Designing an antibody against ZapA

How does an antibody grip a helical surface where oily side chains lie beside amides, hydroxyls and charges? Covering hydrocarbon is generally favorable, but each polar group taken out of water needs a new partner. That is the problem posed by this site on ZapA, a cell division protein from Alphaproteobacteria.

Here is the target: MPEVDIIINNREHKIACSEGEENRVKELANLLNEEVSNIANTIGQIGDVKLMVLAAITILDKNQDILDEAVKNIDDSTKKLEKIFNIIDKQ

And here is the starting antibody Fv: VH: EVQLVQSGAEVKKPGSSVKVSCKASGGRFIIHPMSWVRQAPGQGLEWMGAITPIVDITNYAQKFQGRVTITADESTSTAYMELSSLRSEDTAVYYCARDLYISPFLAYWGQGTLVTVSS VL: NFMLTQPHSVSESPGKTVTISCTRSSGSIDDSYVQWYQQRPGSAPTTVIYENDKRLSGVPDRFSGSIDSSSNSASLTISGLKTEDEADYYCQSHDTEQPAMIFGGGTKLTVL

Modelled complex:
Amino acid sequence: MPEVDIIINNREHKIACSEGEENRVKELANLLNEEVSNIANTIGQIGDVKLMVLAAITILDKNQDILDEAVKNIDDSTKKLEKIFNIIDKQ
Amino acid sequence: EVQLVQSGAEVKKPGSSVKVSCKASGGRFIIHPMSWVRQAPGQGLEWMGAITPIVDITNYAQKFQGRVTITADESTSTAYMELSSLRSEDTAVYYCARDLYISPFLAYWGQGTLVTVSS
Amino acid sequence: NFMLTQPHSVSESPGKTVTISCTRSSGSIDDSYVQWYQQRPGSAPTTVIYENDKRLSGVPDRFSGSIDSSSNSASLTISGLKTEDEADYYCQSHDTEQPAMIFGGGTKLTVL
Repeated sequence: MPEVDIIINNREHKIACSEGEENRVKELANLLNEEVSNIANTIGQIGDVKLMVLAAITILDKNQDILDEAVKNIDDSTKKLEKIFNIIDKQ
Repeated sequence: EVQLVQSGAEVKKPGSSVKVSCKASGGRFIIHPMSWVRQAPGQGLEWMGAITPIVDITNYAQKFQGRVTITADESTSTAYMELSSLRSEDTAVYYCARDLYISPFLAYWGQGTLVTVSS
Repeated sequence: NFMLTQPHSVSESPGKTVTISCTRSSGSIDDSYVQWYQQRPGSAPTTVIYENDKRLSGVPDRFSGSIDSSSNSASLTISGLKTEDEADYYCQSHDTEQPAMIFGGGTKLTVL
């Protein structure tokens, strides 16, 4: 089972992964580290556990906002199509 | 969606203190920092400090350390900035500002509160 | 903390392109994201660019941000200048060693 070295808040971690998944794990770790670093740089080094918890909450919140925007765009497109169909049906 | 509404303009005498309020509406968590930024007449923007309510951490600019106190009341979604020992050079517009997330930038700004320090 | 240095003023004609520089005095410009704020007279600042080169929603695409590591600077570029772009522009970054927001001194853009 391959292992990858990742860096989170300037600390090295070894993570076991399936063969062929090494780059994916590194990409996800880099995204996590960006968020952890962003928080640490904004409010300070408040402890690894607190930083990880805040990073996780923030990532989930950002992902929910992305999902909410995608749903809104689908709704807007559906309303435009409904208006077109209503015009056609009246004819 | 996020709105920051500040208390009204104030006229203060040298040596006194001022406390400016900033009421936030919108947003989902109290984890977001609230920053205070001031601007003296004809001058640039100057960061004073920020509070992150969920962890109860306050960061102050070195220039204001010891004179500024930033607090938050989560029950009313209101942040406060108190500046003591006022001088004429403290005459400025005081802004509150924040982002939707914990981040190093300020997406949302209050309307500003003019504080005039004169005898 | 470090300083961010901007030209005091810049001017250019409508339809032209202007670039406002923001140079970091110590440490690397790459250590933290750079933001750009616009402030029209009598108004609160508004965010134009965040995370070096990303436009806030509703900001025209003629506004762009960039980083130049070799000169330790950031730039705001405004193409197709309009008279409504006349404002003060501030760069901002974050000190990671002593957590603080650092603003540049501001640049007055005049559209002649």

Every statement about binding comes from a prediction, and the structures too are computed, not measured. Antibody residues are marked HC or LC, for heavy or light chain, and numbered sequentially along each.

At the start, HC Ile102 rests against ZapA Ile39, Thr42 and Leu54, and its backbone hydrogen bonds to Asn38. The second HC loop covers ZapA Ile43, Ile46 and Leu54. HC Tyr101 and Arg28 face ZapA's acidic Asp61 and Asp65, while the third LC loop meets ZapA Asn41 and Thr42.

We begin with HC phenylalanine 29 to glutamine, isoleucine 57 to tyrosine and serine 103 to lysine, plus LC threonine 96 to leucine. Predicted binding is reduced. Tyrosine may be too bulky where isoleucine met ZapA Ile46, but the variant cannot be placed reliably, so that remains a guess.

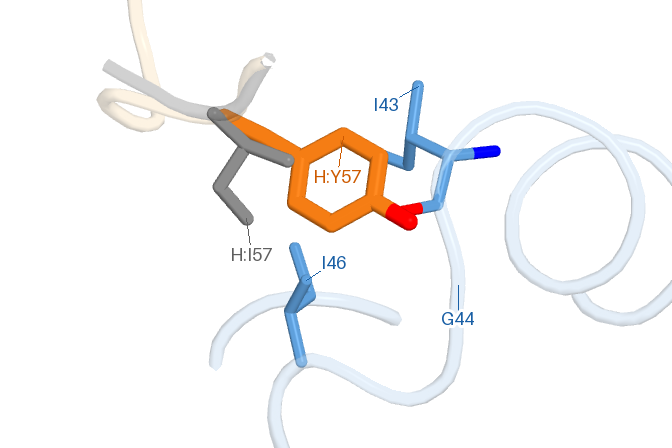
HC isoleucine 57 to tyrosine, overlaid on the earlier pose near ZapA Ile43, Gly44 and Ile46, with the old side chain gray, the new orange and the target blue. Only one of the repeated predictions is pictured each time, with dashes for its possible hydrogen bonds; a bond that most other predictions lack is treated as absent in the text.

Next come HC phenylalanine 29 to tyrosine, valine 55 to leucine and isoleucine 102 to leucine, with LC proline 99 to aspartate. These are expected to reduce affinity sharply. HC positions 55 and 102 both touched ZapA Leu54, so reshaping them might spoil the fit, though no trustworthy structure emerges to tell us.

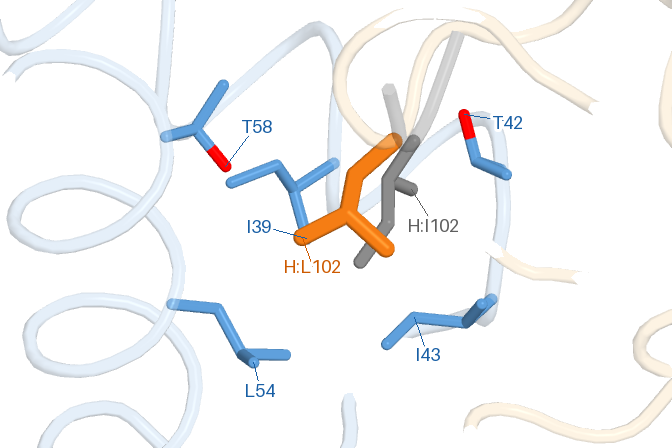
HC isoleucine 102 to leucine, among ZapA Ile39, Thr42 and Leu54.

Now try HC serine 103 to threonine and LC threonine 96 to serine. Predicted binding is unchanged. HC position 103 stays at the fringe, and the LC serine still meets ZapA Asn41, so the lost methyl seems dispensable.

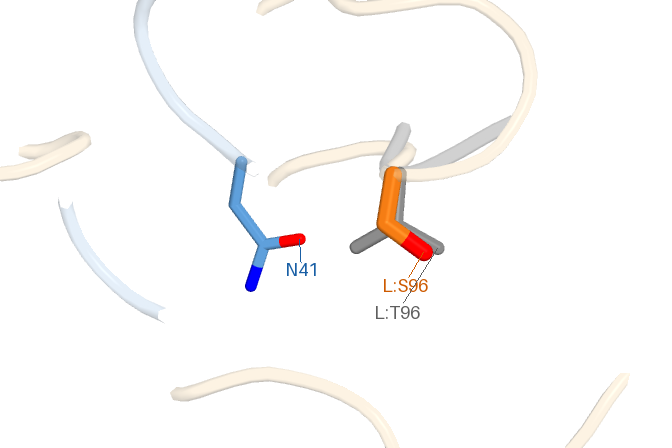
LC threonine 96 to serine, beside ZapA Asn41.

Pairing HC leucine 100 to lysine with LC proline 99 to histidine is predicted to strengthen binding, and gives a new running best. The leucine had no lasting partner, whereas lysine forms a salt bridge with ZapA Asp65. Where proline only grazed the surface, histidine hydrogen bonds to the backbone of ZapA Asn41 and lies against Ile43 and Gly44. HC Asn59 also gains a bond to ZapA's Ile43 backbone. Either mutation, or both, could be responsible.

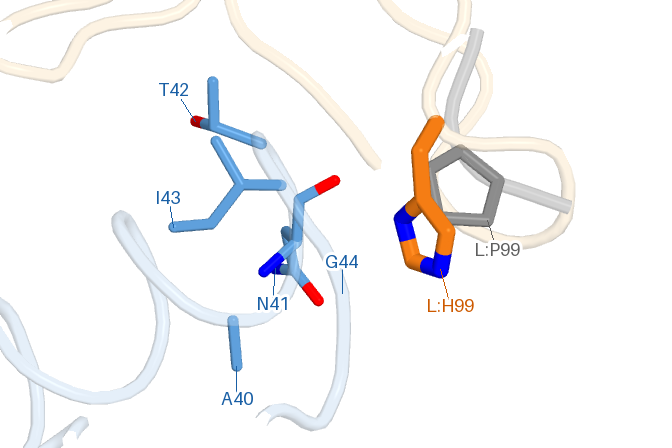
LC proline 99 to histidine, alongside ZapA Ala40 through Gly44.

On that background, HC arginine 28 to threonine with isoleucine 54 to leucine is predicted to be neutral. The leucine keeps contact with ZapA Leu54. Arginine's salt bridges to ZapA Asp61 and Asp65 vanish at no evident cost, perhaps because water solvates those charges about as well.

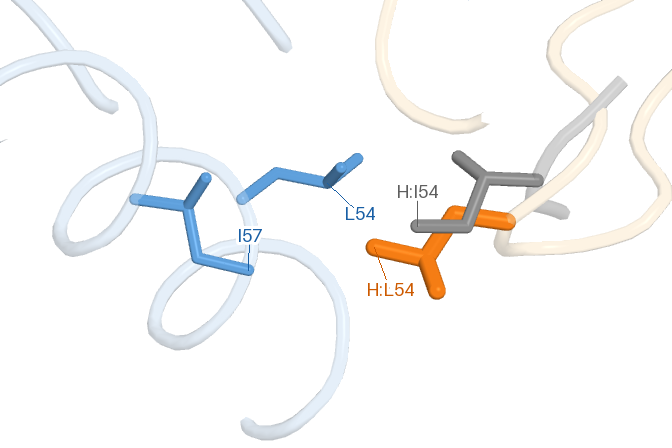
HC isoleucine 54 to leucine, near ZapA Leu54 and Ile57.

What about HC serine 103 to tyrosine and LC threonine 96 to histidine? Expected affinity stays about level. Tyrosine reaches beyond the serine to hydrogen bond with ZapA Glu35, Asn38 and Lys62, and histidine bonds to ZapA Asn41. But HC Ile102 and LC His94 lose their hydrogen bonds, so new interactions may merely replace old ones.

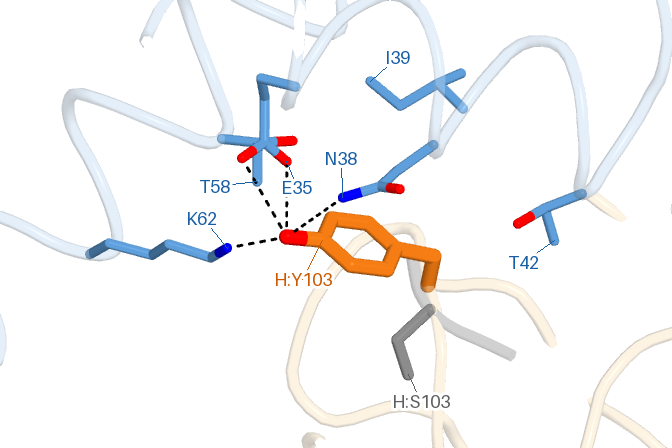
HC serine 103 to tyrosine, with ZapA Glu35, Asn38 and Lys62.

HC phenylalanine 29 to serine, together with serine 103 to threonine, leaves predicted binding unchanged. Neither residue at HC position 29 engages the target, and threonine skims ZapA Asn38 and Thr42 as serine did. HC Asn59 loses its hydrogen bond without apparent penalty.

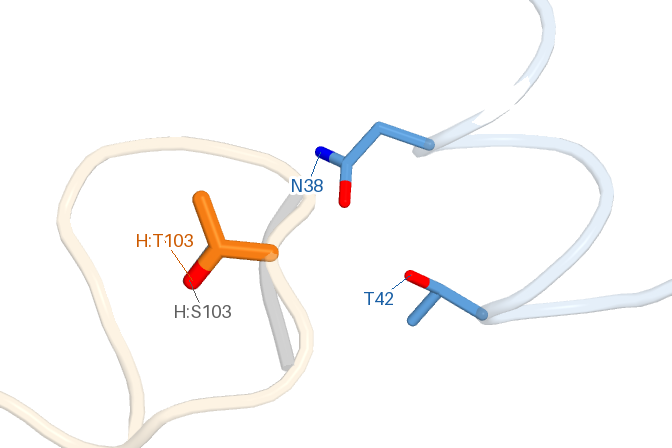
HC serine 103 to threonine, near ZapA Asn38 and Thr42.

Repeat those two mutations, add LC glutamine 98 to glutamate, and the variant is again predicted to be neutral. The added charge finds no stable partner on ZapA, and neither did the amide. The running best stays as it is.

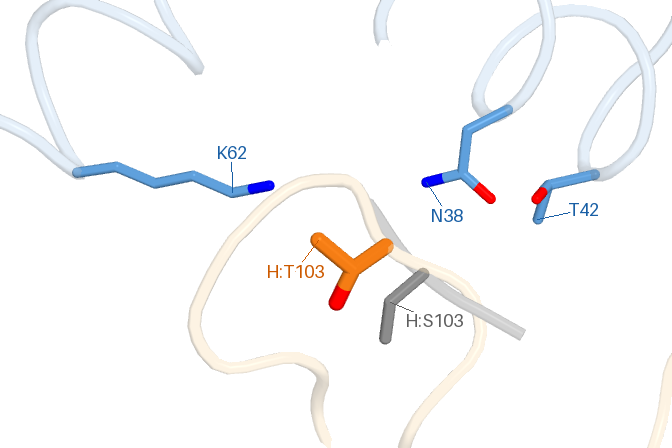
HC serine 103 to threonine, with ZapA Asn38, Thr42 and Lys62.

Consider HC threonine 52 to isoleucine, isoleucine 54 to arginine, tyrosine 101 to arginine and serine 103 to isoleucine. This variant underperforms in silico. HC Arg101 forms salt bridges with ZapA Asp61 and Asp65, but HC Arg54 abandons ZapA Leu54, and HC Ile102 loses its backbone bond. Complementary charge apparently cannot make up for the altered fit.

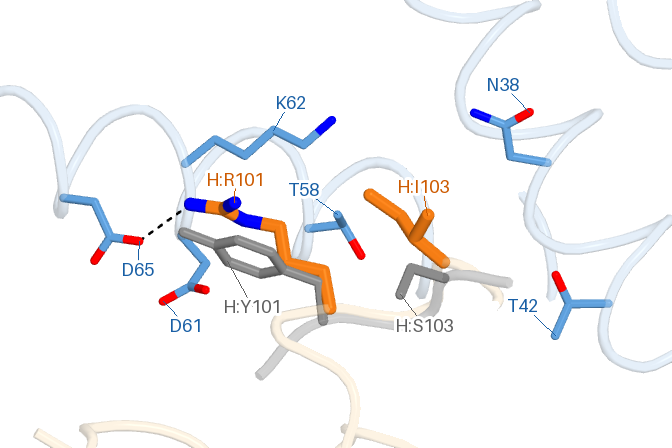
HC tyrosine 101 to arginine and serine 103 to isoleucine, near ZapA Asp61, Lys62 and Asp65.

HC arginine 28 to leucine and tyrosine 101 to phenylalanine, with LC aspartate 95 to glutamine, are predicted to weaken binding. Phenylalanine still covers ZapA Thr58, Asp61 and Lys62, but has no hydroxyl to offer Asp65. The other new side chains lose touch with the target. Since removing HC Arg28 was tolerated earlier, suspicion falls on the hydroxyl, although its effect is not isolated.

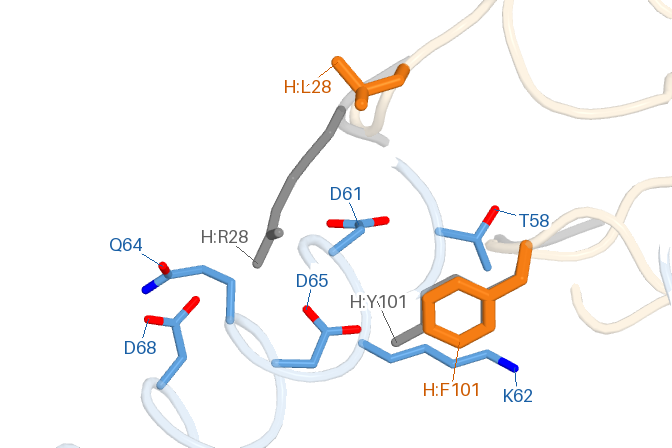
HC tyrosine 101 to phenylalanine and arginine 28 to leucine, near ZapA Thr58, Asp61 and Asp65.

Take HC proline 33 to leucine, proline 53 to serine and isoleucine 57 to valine. Predicted binding is improved, and all three join the running best. Leucine now brushes ZapA Thr42 and Ile43, valine retains ZapA Ile46, and serine stays clear of the target. Meanwhile HC Ile31 takes over from HC Ile54 against ZapA Leu54. Proline restricts the backbone, so its removal may let the loops settle differently; the contacts alone explain little.

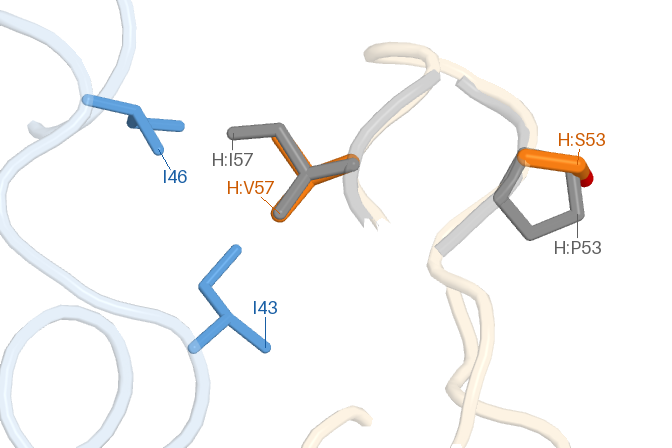
HC isoleucine 57 to valine and proline 53 to serine, with ZapA Ile43 and Ile46.

From there, HC tyrosine 101 to phenylalanine and serine 103 to tyrosine, plus LC threonine 96 to glutamate, are predicted to be deleterious. HC Tyr103 gains hydrogen bonds to ZapA Glu35 and Lys62, and the LC glutamate stays against ZapA Asn41. Once more, though, HC position 101 loses its bond to ZapA Asp65, adding to the case for that hydroxyl.

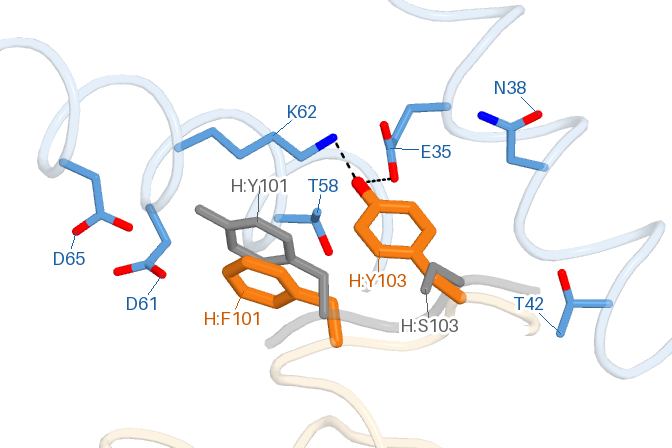
HC tyrosine 101 to phenylalanine and serine 103 to tyrosine, near ZapA Glu35, Lys62 and Asp65.

With HC isoleucine 31 to leucine, leucine 33 to alanine and tyrosine 101 to isoleucine, expected affinity falls. HC Leu31 keeps ZapA Ile57 but loses Leu54, and alanine no longer reaches the target. HC Ile101 touches ZapA Thr58 and Lys62 without bonding to Asp65. HC Ile102 loses its backbone bond too, so the blame may be shared.

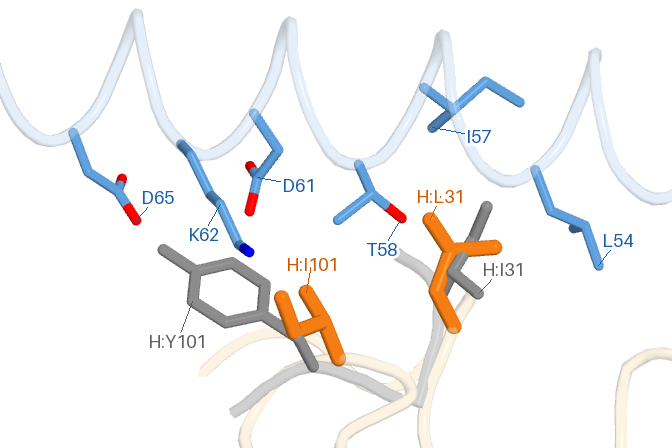
HC tyrosine 101 to isoleucine and isoleucine 31 to leucine, with ZapA Leu54, Ile57, Thr58 and Asp65.

Another variant combines HC arginine 28 to threonine, lysine 100 to arginine, isoleucine 102 to valine and phenylalanine 105 to tyrosine. It underperforms in silico. HC Arg100 pairs with ZapA Asp61 as well as Asp65, valine keeps isoleucine's partners, and HC position 105 remains uninvolved. HC position 28 loses its salt bridge, by now to ZapA Asp68. No clear cause appears, though valine buries less hydrocarbon.

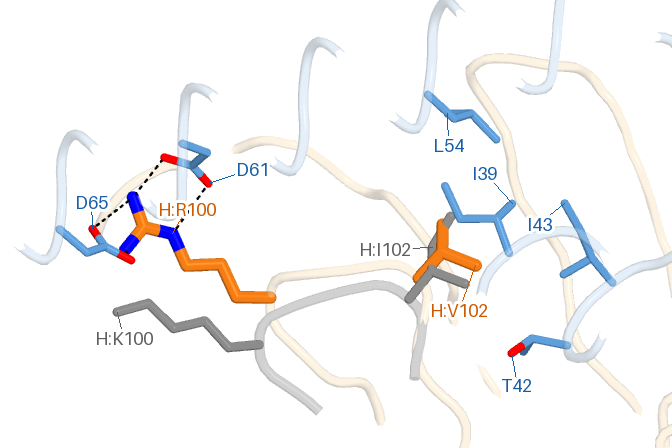
HC isoleucine 102 to valine and lysine 100 to arginine, near ZapA Ile39, Thr42, Asp61 and Asp65.

Now take HC isoleucine 31 to valine and serine 103 to threonine, with LC histidine 99 to valine. Predicted binding holds steady. HC Val31 still spans ZapA Leu54 and Ile57. LC Val99 keeps only ZapA Ile43, giving up histidine's hydrogen bond, which hints that HC Lys100 contributed more to their earlier joint gain.

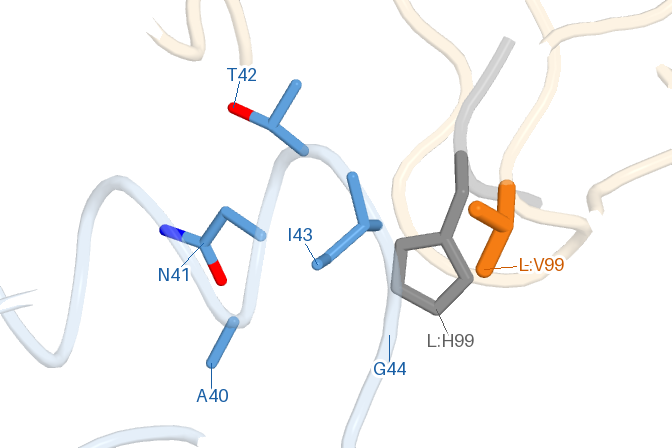
LC histidine 99 to valine, alongside ZapA Ala40 through Gly44.

HC leucine 33 to arginine and valine 55 to isoleucine, with LC histidine 94 to proline and aspartate 95 to tyrosine, are expected to reduce affinity. Arginine gains a bond to ZapA's Thr42 backbone, and isoleucine preserves valine's contacts. However, both LC positions disengage, removing histidine's hold on ZapA Asn41 and Thr42. That retreat plausibly outweighs the gain.

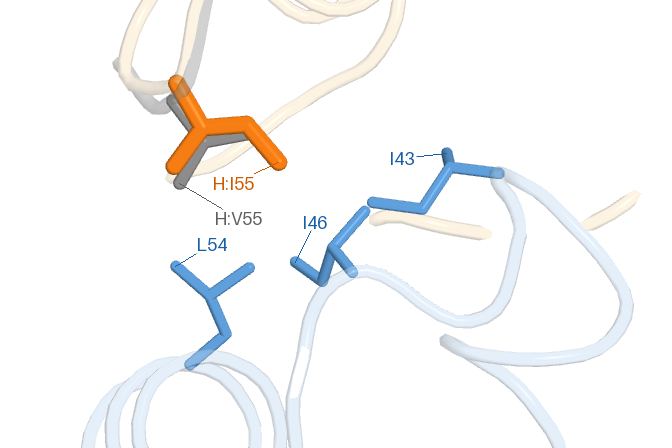
HC valine 55 to isoleucine, among ZapA Ile43, Ile46 and Leu54.

Then come HC isoleucine 30 to asparagine, lysine 100 to tyrosine and serine 103 to leucine, with LC histidine 99 to alanine. Predicted binding is greatly reduced. HC positions 30 and 103 were only marginal contacts, and alanine keeps just ZapA Ile43, as the tolerated valine did. The lost salt bridge between HC Lys100 and ZapA Asp65 is therefore the leading suspect, though the mutations may compound one another.

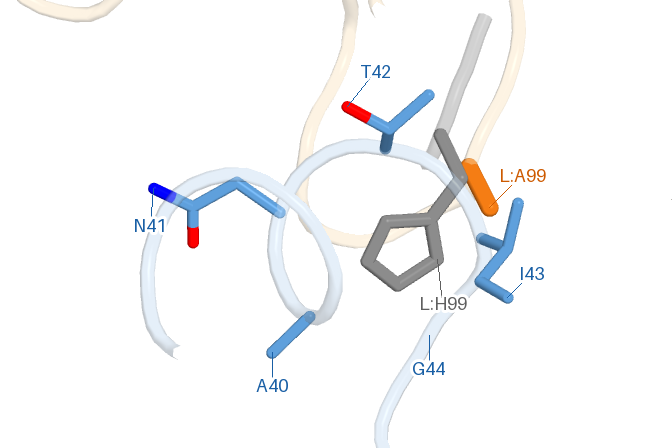
LC histidine 99 to alanine, alongside ZapA Ala40 through Gly44.

Consider HC isoleucine 30 to threonine and serine 103 to threonine, with LC histidine 94 to leucine and threonine 96 to serine. The set is expected to enhance affinity, and is carried forward. LC Leu94 rests against ZapA Asn41 and Thr42 without histidine's backbone bonds, so nonpolar contact apparently suffices where proline offered none. HC position 30 shifts its glancing contact from ZapA Ile57 to Asp61. The other two mutations were neutral together earlier, pointing tentatively to LC Leu94 or HC Thr30.

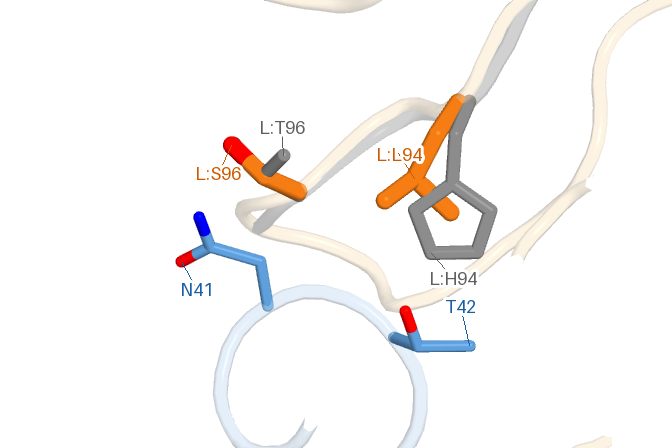
LC histidine 94 to leucine and threonine 96 to serine, beside ZapA Asn41 and Thr42.

That variant is the overall best. It carries HC Thr30, Leu33, Ser53, Val57, Lys100 and Thr103, with LC Leu94, Ser96 and His99. It far outperforms the start in silico, although confidence in its modelled interface is only moderate.

Here is its sequence: VH: EVQLVQSGAEVKKPGSSVKVSCKASGGRFTIHLMSWVRQAPGQGLEWMGAITSIVDVTNYAQKFQGRVTITADESTSTAYMELSSLRSEDTAVYYCARDKYITPFLAYWGQGTLVTVSS VL: NFMLTQPHSVSESPGKTVTISCTRSSGSIDDSYVQWYQQRPGSAPTTVIYENDKRLSGVPDRFSGSIDSSSNSASLTISGLKTEDEADYYCQSLDSEQHAMIFGGGTKLTVL

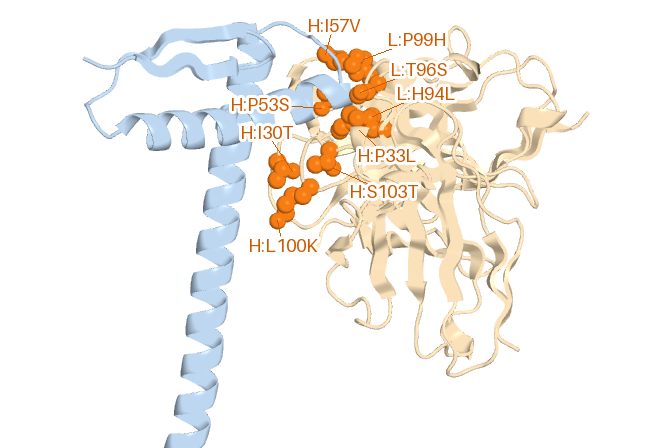
The final complex, with ZapA pale blue, the antibody pale orange and side chains that differ from the start as orange spheres.

So what does ZapA want? Bearing in mind that these mutations come in groups, the predictions favor a core in the third HC loop: Lys100 supplying positive charge to ZapA Asp65, Tyr101 offering both a ring and a hydroxyl, and Ile102 fitting against ZapA Ile39 and Thr42. Around it they favor modest aliphatic side chains at HC positions 31, 55 and 57, covering ZapA Ile46, Leu54 and Ile57. At LC positions 94 and 99, they favor side chains that stay against ZapA's stretch from Asn41 to Gly44, with hydrogen bonds apparently optional.

They argue against replacing HC Tyr101 or Ile102, even conservatively, removing the charge at HC position 100, or putting proline at LC position 94. Nor do they reward bulk at HC position 103, where a small serine or threonine appears to be enough.